This site on a GPP34 family phosphoprotein from Streptomyces poses a mixed chemical problem. Valines, a tyrosine and a proline offer nonpolar surface, while an aspartate, an arginine and a lysine lie close by. A binder, here a nanobody, must cover the first group while accommodating the charges of the second.

Target: MKTDATSSLCGDFMLAVYLDGQGRVPGYGTGLDFGLSGAMLMELALDGFIHTVDGYIVAVRGAQPQDRALGEVLARIRSSRKPRTASEWVRALSVGAHKRLSAGLIAEGVLVRTPSRLPLPTGWARRYDVLRSERRDAVVRSLGGAADSSERLAALAALASACGAASDGREWSESEALPRSMSPACAQILTAVAACAGLAAFSSWT

Starting nanobody: DVQLQASGGGSVQAGGSLRLSCVASQNISDFQLVGWYRQVPGSQRERVALILEDTPIYAGSVEGRFTISRDNAKNSIYLQMNNLKPEDSAVYYCRAWDGVDYWGQGTQVTVSS

Structure prediction before any mutation:
Amino acid sequence: MKTDATSSLCGDFMLAVYLDGQGRVPGYGTGLDFGLSGAMLMELALDGFIHTVDGYIVAVRGAQPQDRALGEVLARIRSSRKPRTASEWVRALSVGAHKRLSAGLIAEGVLVRTPSRLPLPTGWARRYDVLRSERRDAVVRSLGGAADSSERLAALAALASACGAASDGREWSESEALPRSMSPACAQILTAVAACAGLAAFSSWT
Amino acid sequence: DVQLQASGGGSVQAGGSLRLSCVASQNISDFQLVGWYRQVPGSQRERVALILEDTPIYAGSVEGRFTISRDNAKNSIYLQMNNLKPEDSAVYYCRAWDGVDYWGQGTQVTVSS
Repeated sequence: MKTDATSSLCGDFMLAVYLDGQGRVPGYGTGLDFGLSGAMLMELALDGFIHTVDGYIVAVRGAQPQDRALGEVLARIRSSRKPRTASEWVRALSVGAHKRLSAGLIAEGVLVRTPSRLPLPTGWARRYDVLRSERRDAVVRSLGGAADSSERLAALAALASACGAASDGREWSESEALPRSMSPACAQILTAVAACAGLAAFSSWT
Repeated sequence: DVQLQASGGGSVQAGGSLRLSCVASQNISDFQLVGWYRQVPGSQRERVALILEDTPIYAGSVEGRFTISRDNAKNSIYLQMNNLKPEDSAVYYCRAWDGVDYWGQGTQVTVSS
């Protein structure tokens, strides 16, 4: 199977976890937007563009990612007037995350916006056609397996768990023990996602 | 190999002031984080004040009372501690970080009521 030009953690999360089996964008108030934020931050960390220190995100000087969405995230981190924690960035980046990532995936020929639109009331969810279903299906299989795998796949699996991406459930659950292949930066970002996702669930109580 | 030498601790009455100093063996402008942390026996080392890039960040318990600064020409990091309280008593450690952590040996601060 030929891989696309670049397989990415945040692209894989978008395809396999964020979008449902029909390519639909999830509704409001889910932890999946925090998961997308976490995926972008983890990818930057794994590729050496950011560090975490004392819970803060620090950009590596001079480095620039080739991916446009990641480059924009890094630019926001660099232009922030003060350092922000991983949790603060997870929240800030969740707004519009799927739109930024879908633009890149469409440009790569991985997603297409479906023309079949239903006139829906408030809360309308957008759908995409997934052109590389083999890629998504391979990622989904890997997320379900216990295989000792790359740090990127381990990070993806832990992220899916932390944001409560169980198939049909809307349950929020804490991730169990972190894999040993996960870097400290990814672990701190994962903790931030789990905290943000848990807080979102609590805010829907009342 | 970076070495940090902390000094300026001592005993003081509540309400008093102390100034901690930390001298680095390398140019402190090379570090993205410099700061002060403290530890009471039996507890985890906790953040007091740091400069991350050019932004000072303070623990809530010391904000308004403590001021962190650095002097690149002297390779030194300072912590001015005003209006000291007994709960500020601890060993104070300086830190420098550039992707790798370097810690000073610590200096004792004791505040009596």

Numbering runs sequentially along each chain, without an antibody numbering scheme. Every structure and binding outcome here is computed, not measured.

At the start, binder Leu33, Leu52 and Trp97 rest on target strands carrying His51, Val53, Tyr56 and Val58, while binder Thr55 and Ile57 reach the loop residue Pro83. Binder Tyr37, Arg47 and Arg95 engage target Asp54, and binder Glu53 pairs with target Arg61. Each trial mutates the incumbent, the best design so far.

## Trial 1: Positions 50, 52 and 55

What follows from isoleucine in place of Leu50, phenylalanine in place of Leu52 and leucine in place of Thr55, all in CDR2?

Result: The variant ranks worse. Position 50 still only grazes target Asp54, and position 55 shifts from target Pro83 to Lys82. Binder residues 52 and 57 both lose target Tyr56. That loss may matter, but no single mutation can be blamed.

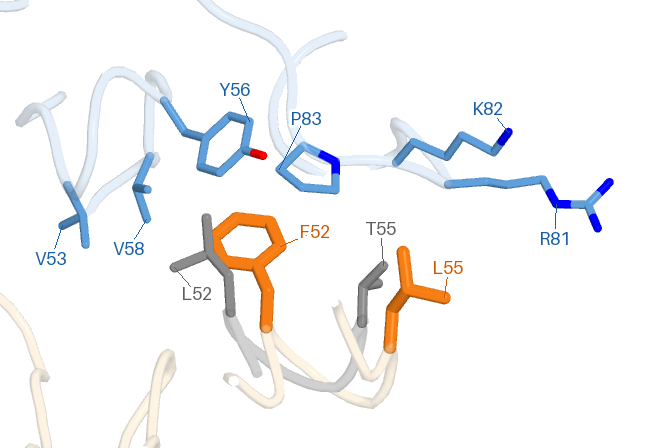
Phenylalanine in place of Leu52 and leucine in place of Thr55 near target Tyr56, Val58, Lys82 and Pro83, with old side chains gray, new ones orange and target residues blue. Here and below, any dashes link polar atoms that lie close in one sampled model; the discussion ignores those that don't recur across predictions.

## Trial 2: Position 33

How does isoleucine in place of Leu33, in CDR1, fare?

Result: Predicted affinity is lower. Isoleucine keeps leucine's contact with target Val53 and adds Val58, while the backbone of binder Ser29 gains a hydrogen bond to target Arg61. These gains leave the decline unexplained.

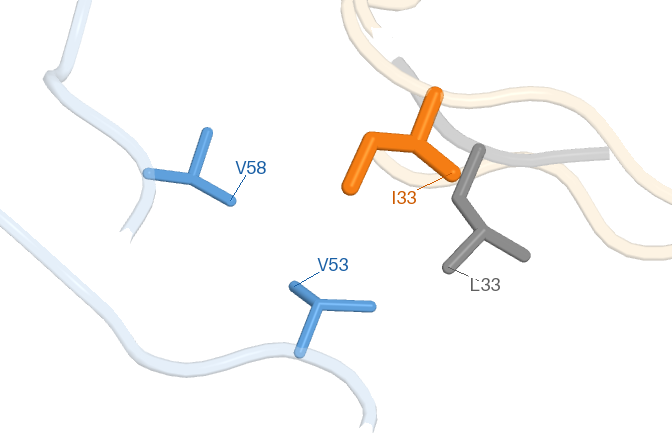
Isoleucine in place of Leu33, with target Val53 and Val58.

## Trial 3: Position 52

What does phenylalanine in place of Leu52 do alone?

Result: It ranks worse, and the complex cannot be modelled with confidence. Leucine fits among target Tyr56, Val58 and Pro83. A rigid ring, though also hydrophobic, may be the wrong shape for that space.

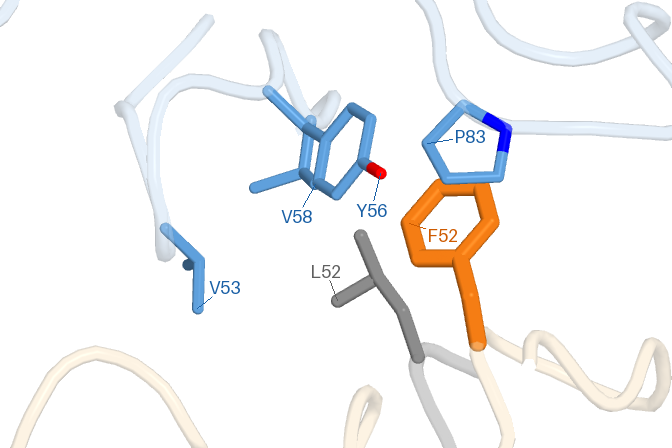
Phenylalanine in place of Leu52, with target Val53, Tyr56, Val58 and Pro83.

## Trial 4: Position 57

What is the effect of lysine in place of Ile57, in CDR2?

Result: The variant is predicted to bind far worse and has no reliable placement. Isoleucine covers target Tyr56 and Pro83, and a flexible, charged side chain probably suits those rings poorly.

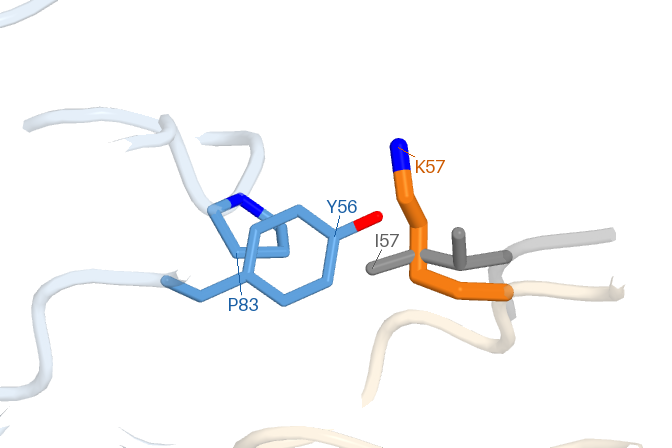
Lysine in place of Ile57, with target Tyr56 and Pro83.

## Trial 5: Position 99

What happens with phenylalanine in place of Gly99, in CDR3?

Result: The design ranks better and becomes the incumbent. Glycine makes no lasting contact, whereas the ring lies against target His51, Val58 and Val60. Covering this largely nonpolar patch plausibly outweighs the loss of binder Leu52's contact with target Val58.

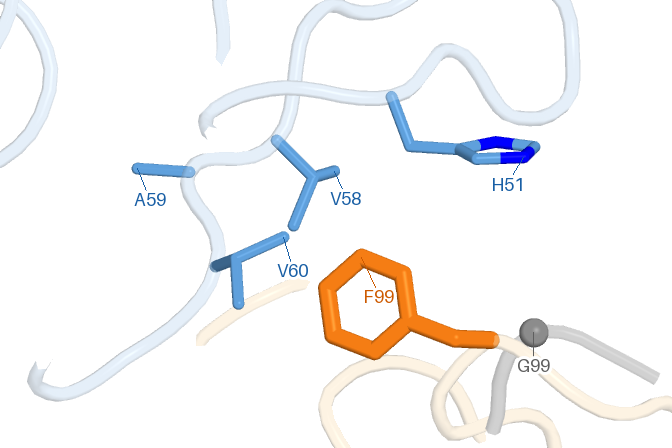
Phenylalanine in place of Gly99, with target His51, Val58, Ala59 and Val60.

## Trial 6: Position 55

How does the incumbent respond to leucine in place of Thr55?

Result: Predicted affinity is far lower, and the binding geometry becomes uncertain. Threonine sits against target Pro83. The larger, wholly nonpolar leucine may fit badly at this loop, which also carries charged residues.

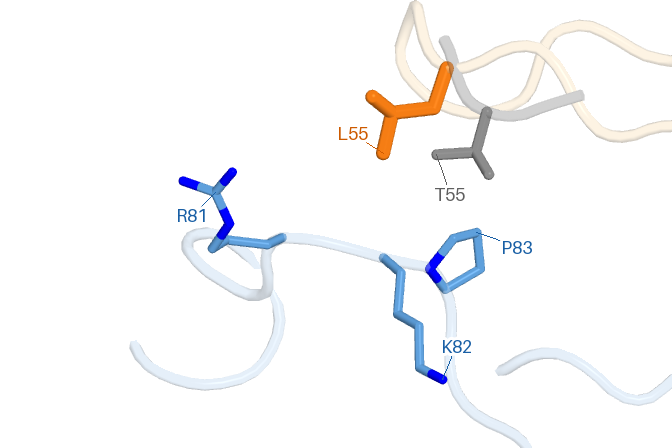
Leucine in place of Thr55, with target Arg81, Lys82 and Pro83.

## Trial 7: Position 97

What comes of leucine in place of Trp97, in CDR3?

Result: This variant ranks far worse, with no dependable model of the complex. Tryptophan spans target His51, Val53 and Val58, a stretch that leucine is probably too small to cover.

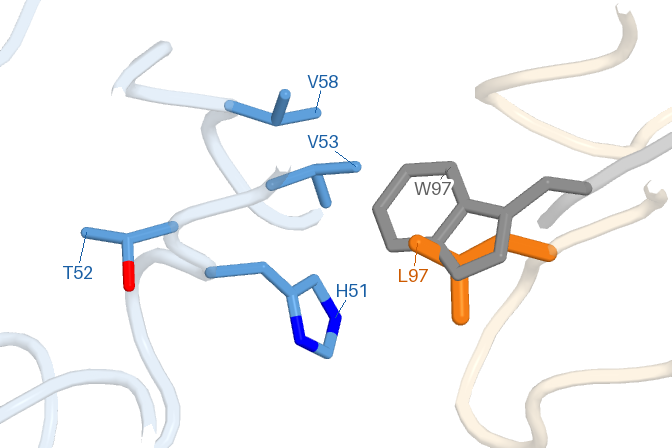
Leucine in place of Trp97, with target His51, Thr52, Val53 and Val58.

## Trial 8: Position 32

How does arginine in place of Gln32, in CDR1, compare?

Result: It is predicted to bind better and is carried forward. Like glutamine, arginine touches target Val58 and hydrogen-bonds to the backbone of target Ala59. It also lies against target Arg61. Arginines can stack despite their like charges, so the added contact may outweigh the repulsion.

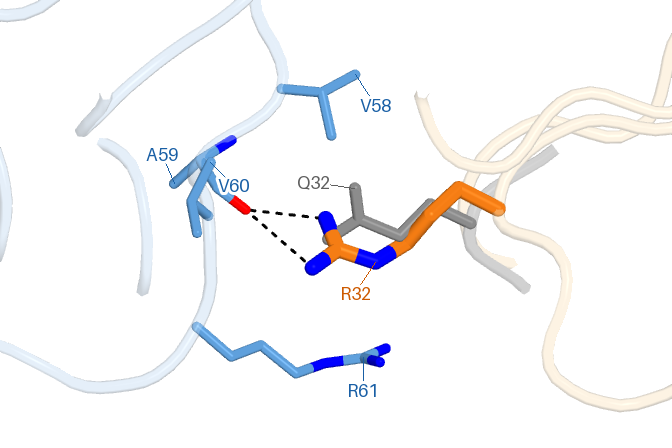
Arginine in place of Gln32, with target Val58, Ala59, Val60 and Arg61.

## Trial 9: Positions 33, 52 and 55

What happens with asparagine in place of Leu33, isoleucine in place of Leu52 and glycine in place of Thr55?

Result: The combination ranks far worse and cannot be placed reliably. In the incumbent, binder Leu33 covers target Val53, Leu52 meets target Tyr56 and Pro83, and Thr55 also touches that proline. Added polarity, altered branching or the missing side chain could each disrupt this packing.

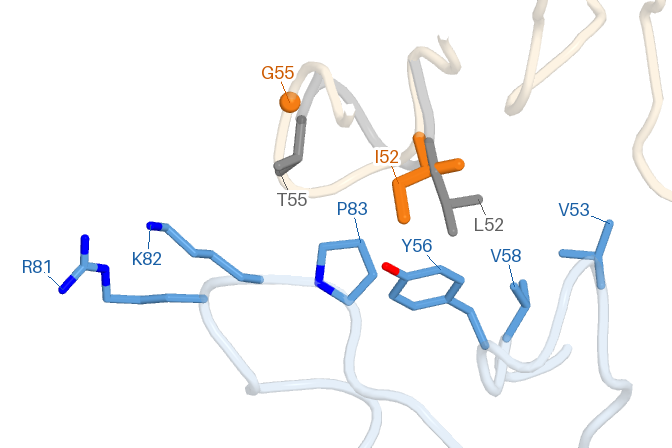
Isoleucine in place of Leu52 and glycine in place of Thr55, laid onto the earlier design's pose near target Val53, Tyr56 and Pro83.

## Trial 10: Positions 50, 53 and 55

What is the joint effect of proline in place of Leu50, aspartate in place of Glu53 and asparagine in place of Thr55?

Result: Predicted affinity is higher, and the incumbent takes on all three. Asparagine keeps target Pro83 and adds Lys82. Position 50 still skims target Asp54, while position 53, already without its salt bridge, trades a faint contact with target Val58 for one with Arg61.

Binder Leu52 gains target Val53 and Val58, as binder Arg32 leaves that Val58. CDR2 may be settling differently, but this trial cannot assign the credit.

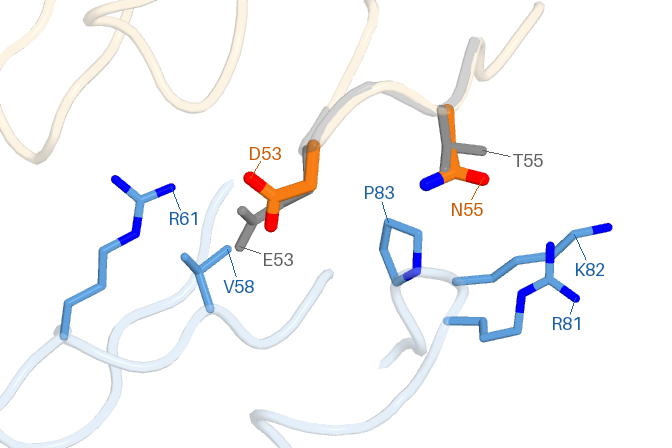
Asparagine in place of Thr55 and aspartate in place of Glu53, with target Val58, Arg61, Lys82 and Pro83.

## Trial 11: Position 53

What does tyrosine in place of Asp53 do?

Result: The design ranks worse. Aspartate lightly touches target Arg61, whereas tyrosine brushes target Val58 and Ala59. Binder Arg32 regains target Val58 and binder Asp98 forms a salt bridge with target Arg61, so the contacts offer no clear explanation.

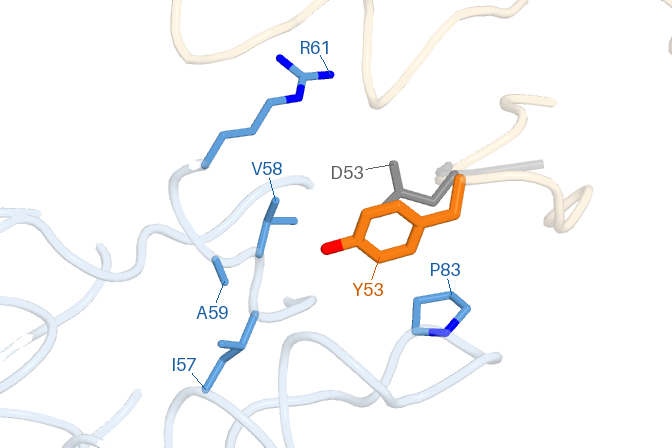
Tyrosine in place of Asp53, with target Val58, Ala59 and Arg61.

## Trial 12: Position 55

What changes with threonine in place of Asn55?

Result: Predicted affinity is about the same, and the incumbent retains asparagine. Threonine keeps target Pro83 but loses Lys82, so the lysine contact seems dispensable. The gain in trial 10 therefore probably owes more to binder Pro50, Asp53 or both.

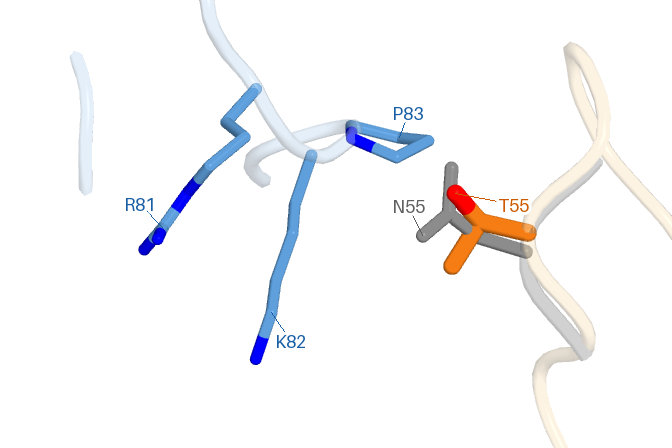
Threonine in place of Asn55, with target Arg81, Lys82 and Pro83.

## Trial 13: Position 32

How does phenylalanine in place of Arg32 fare?

Result: It is predicted to bind worse. The ring contacts target Val58 and Arg61 and removes the like-charge pairing, but the hydrogen bond to target Ala59 disappears. Glutamine and arginine both make that bond, which suggests it is worth more than extra nonpolar contact.

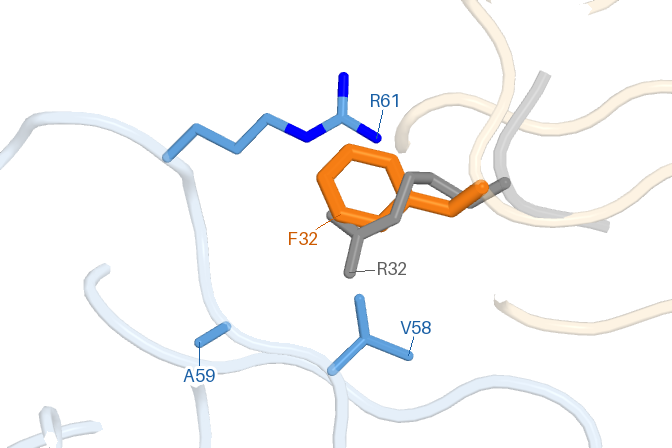
Phenylalanine in place of Arg32, with target Val58, Ala59 and Arg61.

## Trial 14: Positions 53, 57 and 95

What follows from glutamate in place of Asp53, leucine in place of Ile57 and serine in place of CDR3's Arg95?

Result: The variant ranks far worse, leaving the bound arrangement in doubt. Serine cannot reproduce arginine's salt bridge with target Asp54, a plausible cause. However, the other mutations may also disturb the contacts with target Arg61 and Tyr56.

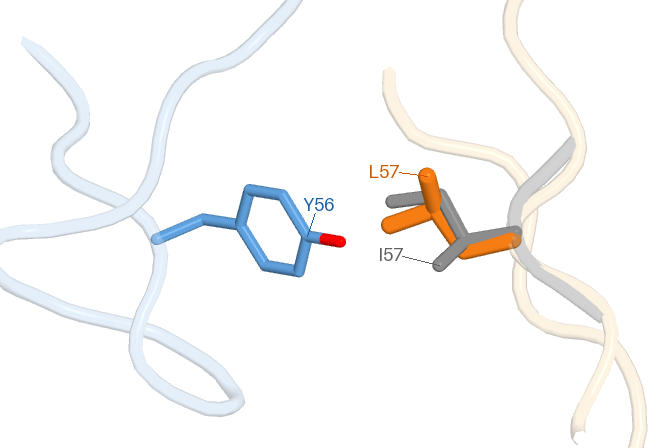
Leucine in place of Ile57, laid onto the earlier design's pose beside target Tyr56.

## Trial 15: Positions 32, 50 and 52

What comes of aspartate in place of Arg32, leucine in place of Pro50 and methionine in place of Leu52?

Result: Predicted affinity is far lower, and no trustworthy complex emerges. Aspartate complements target Arg61 in charge but may be unable to bond with the target's Ala59 backbone. Flexible methionine may fit less snugly among target Val53, Tyr56, Val58 and Pro83, and the proline near target Asp54 is gone. These effects cannot be separated.

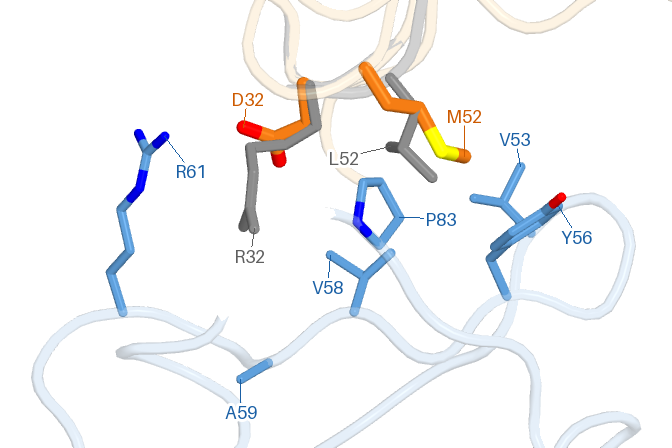
Methionine in place of Leu52 and aspartate in place of Arg32, laid onto the earlier design's pose near target Tyr56, Val58, Ala59 and Arg61.

## Trial 16: Positions 32, 97 and 99

What happens with serine in place of Arg32, phenylalanine in place of Trp97 and aspartate in place of Phe99?

Result: The design is predicted to bind far worse, and its placement is uncertain. Serine may fall short of target Ala59, a smaller ring replaces the tryptophan on target Val53 and Val58, and a charge replaces the ring on target His51, Val58 and Val60. Any of these could contribute.

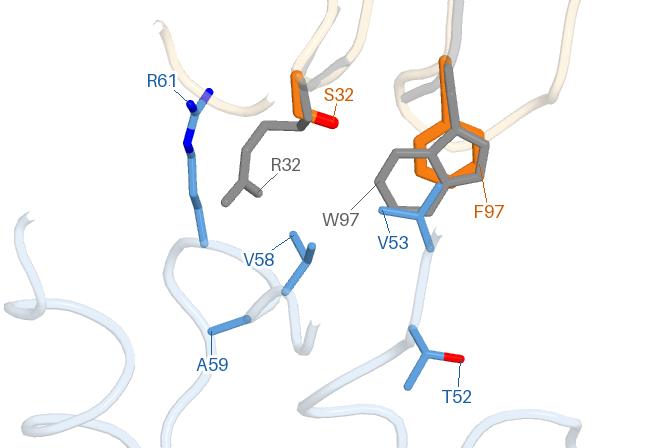
Phenylalanine in place of Trp97 and serine in place of Arg32, laid onto the earlier design's pose near target Val53, Val58, Ala59 and Arg61.

## The design and its target

The best design is the incumbent from trial 10, carrying Arg32, Pro50, Asp53, Asn55 and Phe99. It ranks far better than the start, and its interface is modelled with confidence.

Final nanobody: DVQLQASGGGSVQAGGSLRLSCVASQNISDFRLVGWYRQVPGSQRERVAPILDDNPIYAGSVEGRFTISRDNAKNSIYLQMNNLKPEDSAVYYCRAWDFVDYWGQGTQVTVSS

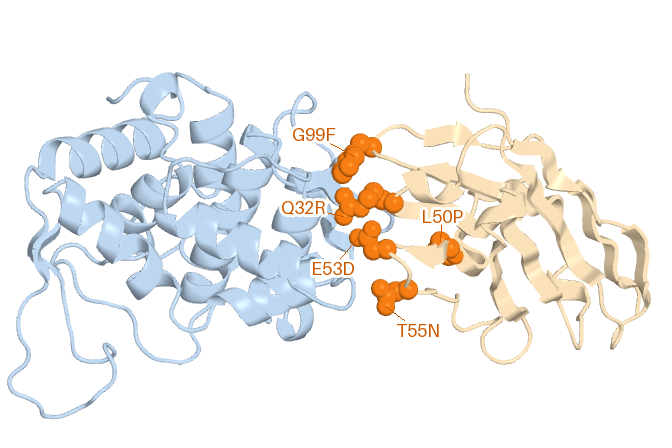
The whole final complex, with the target pale blue, the binder pale orange and side chains that differ from the start as orange spheres.

The predictions favor broad aromatic cover of the target's strands: binder Trp97 on Val53 and Val58, and binder Phe99 on His51, Val58 and Val60. Beside these, they favor aliphatic side chains of particular shape, with binder Leu33 on target Val53, Leu52 among target Val53, Tyr56, Val58 and Pro83, and Ile57 on target Tyr56.

At the edges, they favor a long hydrogen-bond donor at binder position 32 for the target's Ala59 backbone, and a small polar residue at 55 beside target Pro83. Binder Pro50 and Asp53 are best kept together. Binder Tyr37 and Arg95 remain the polar partners of target Asp54, though neither is tested alone.

The predictions disfavor isoleucine at binder position 33, phenylalanine at 32 or 52, tyrosine at 53, leucine at 55 or 97, and lysine at 57. Extra contacts or hydrophobic bulk do not by themselves raise predicted affinity.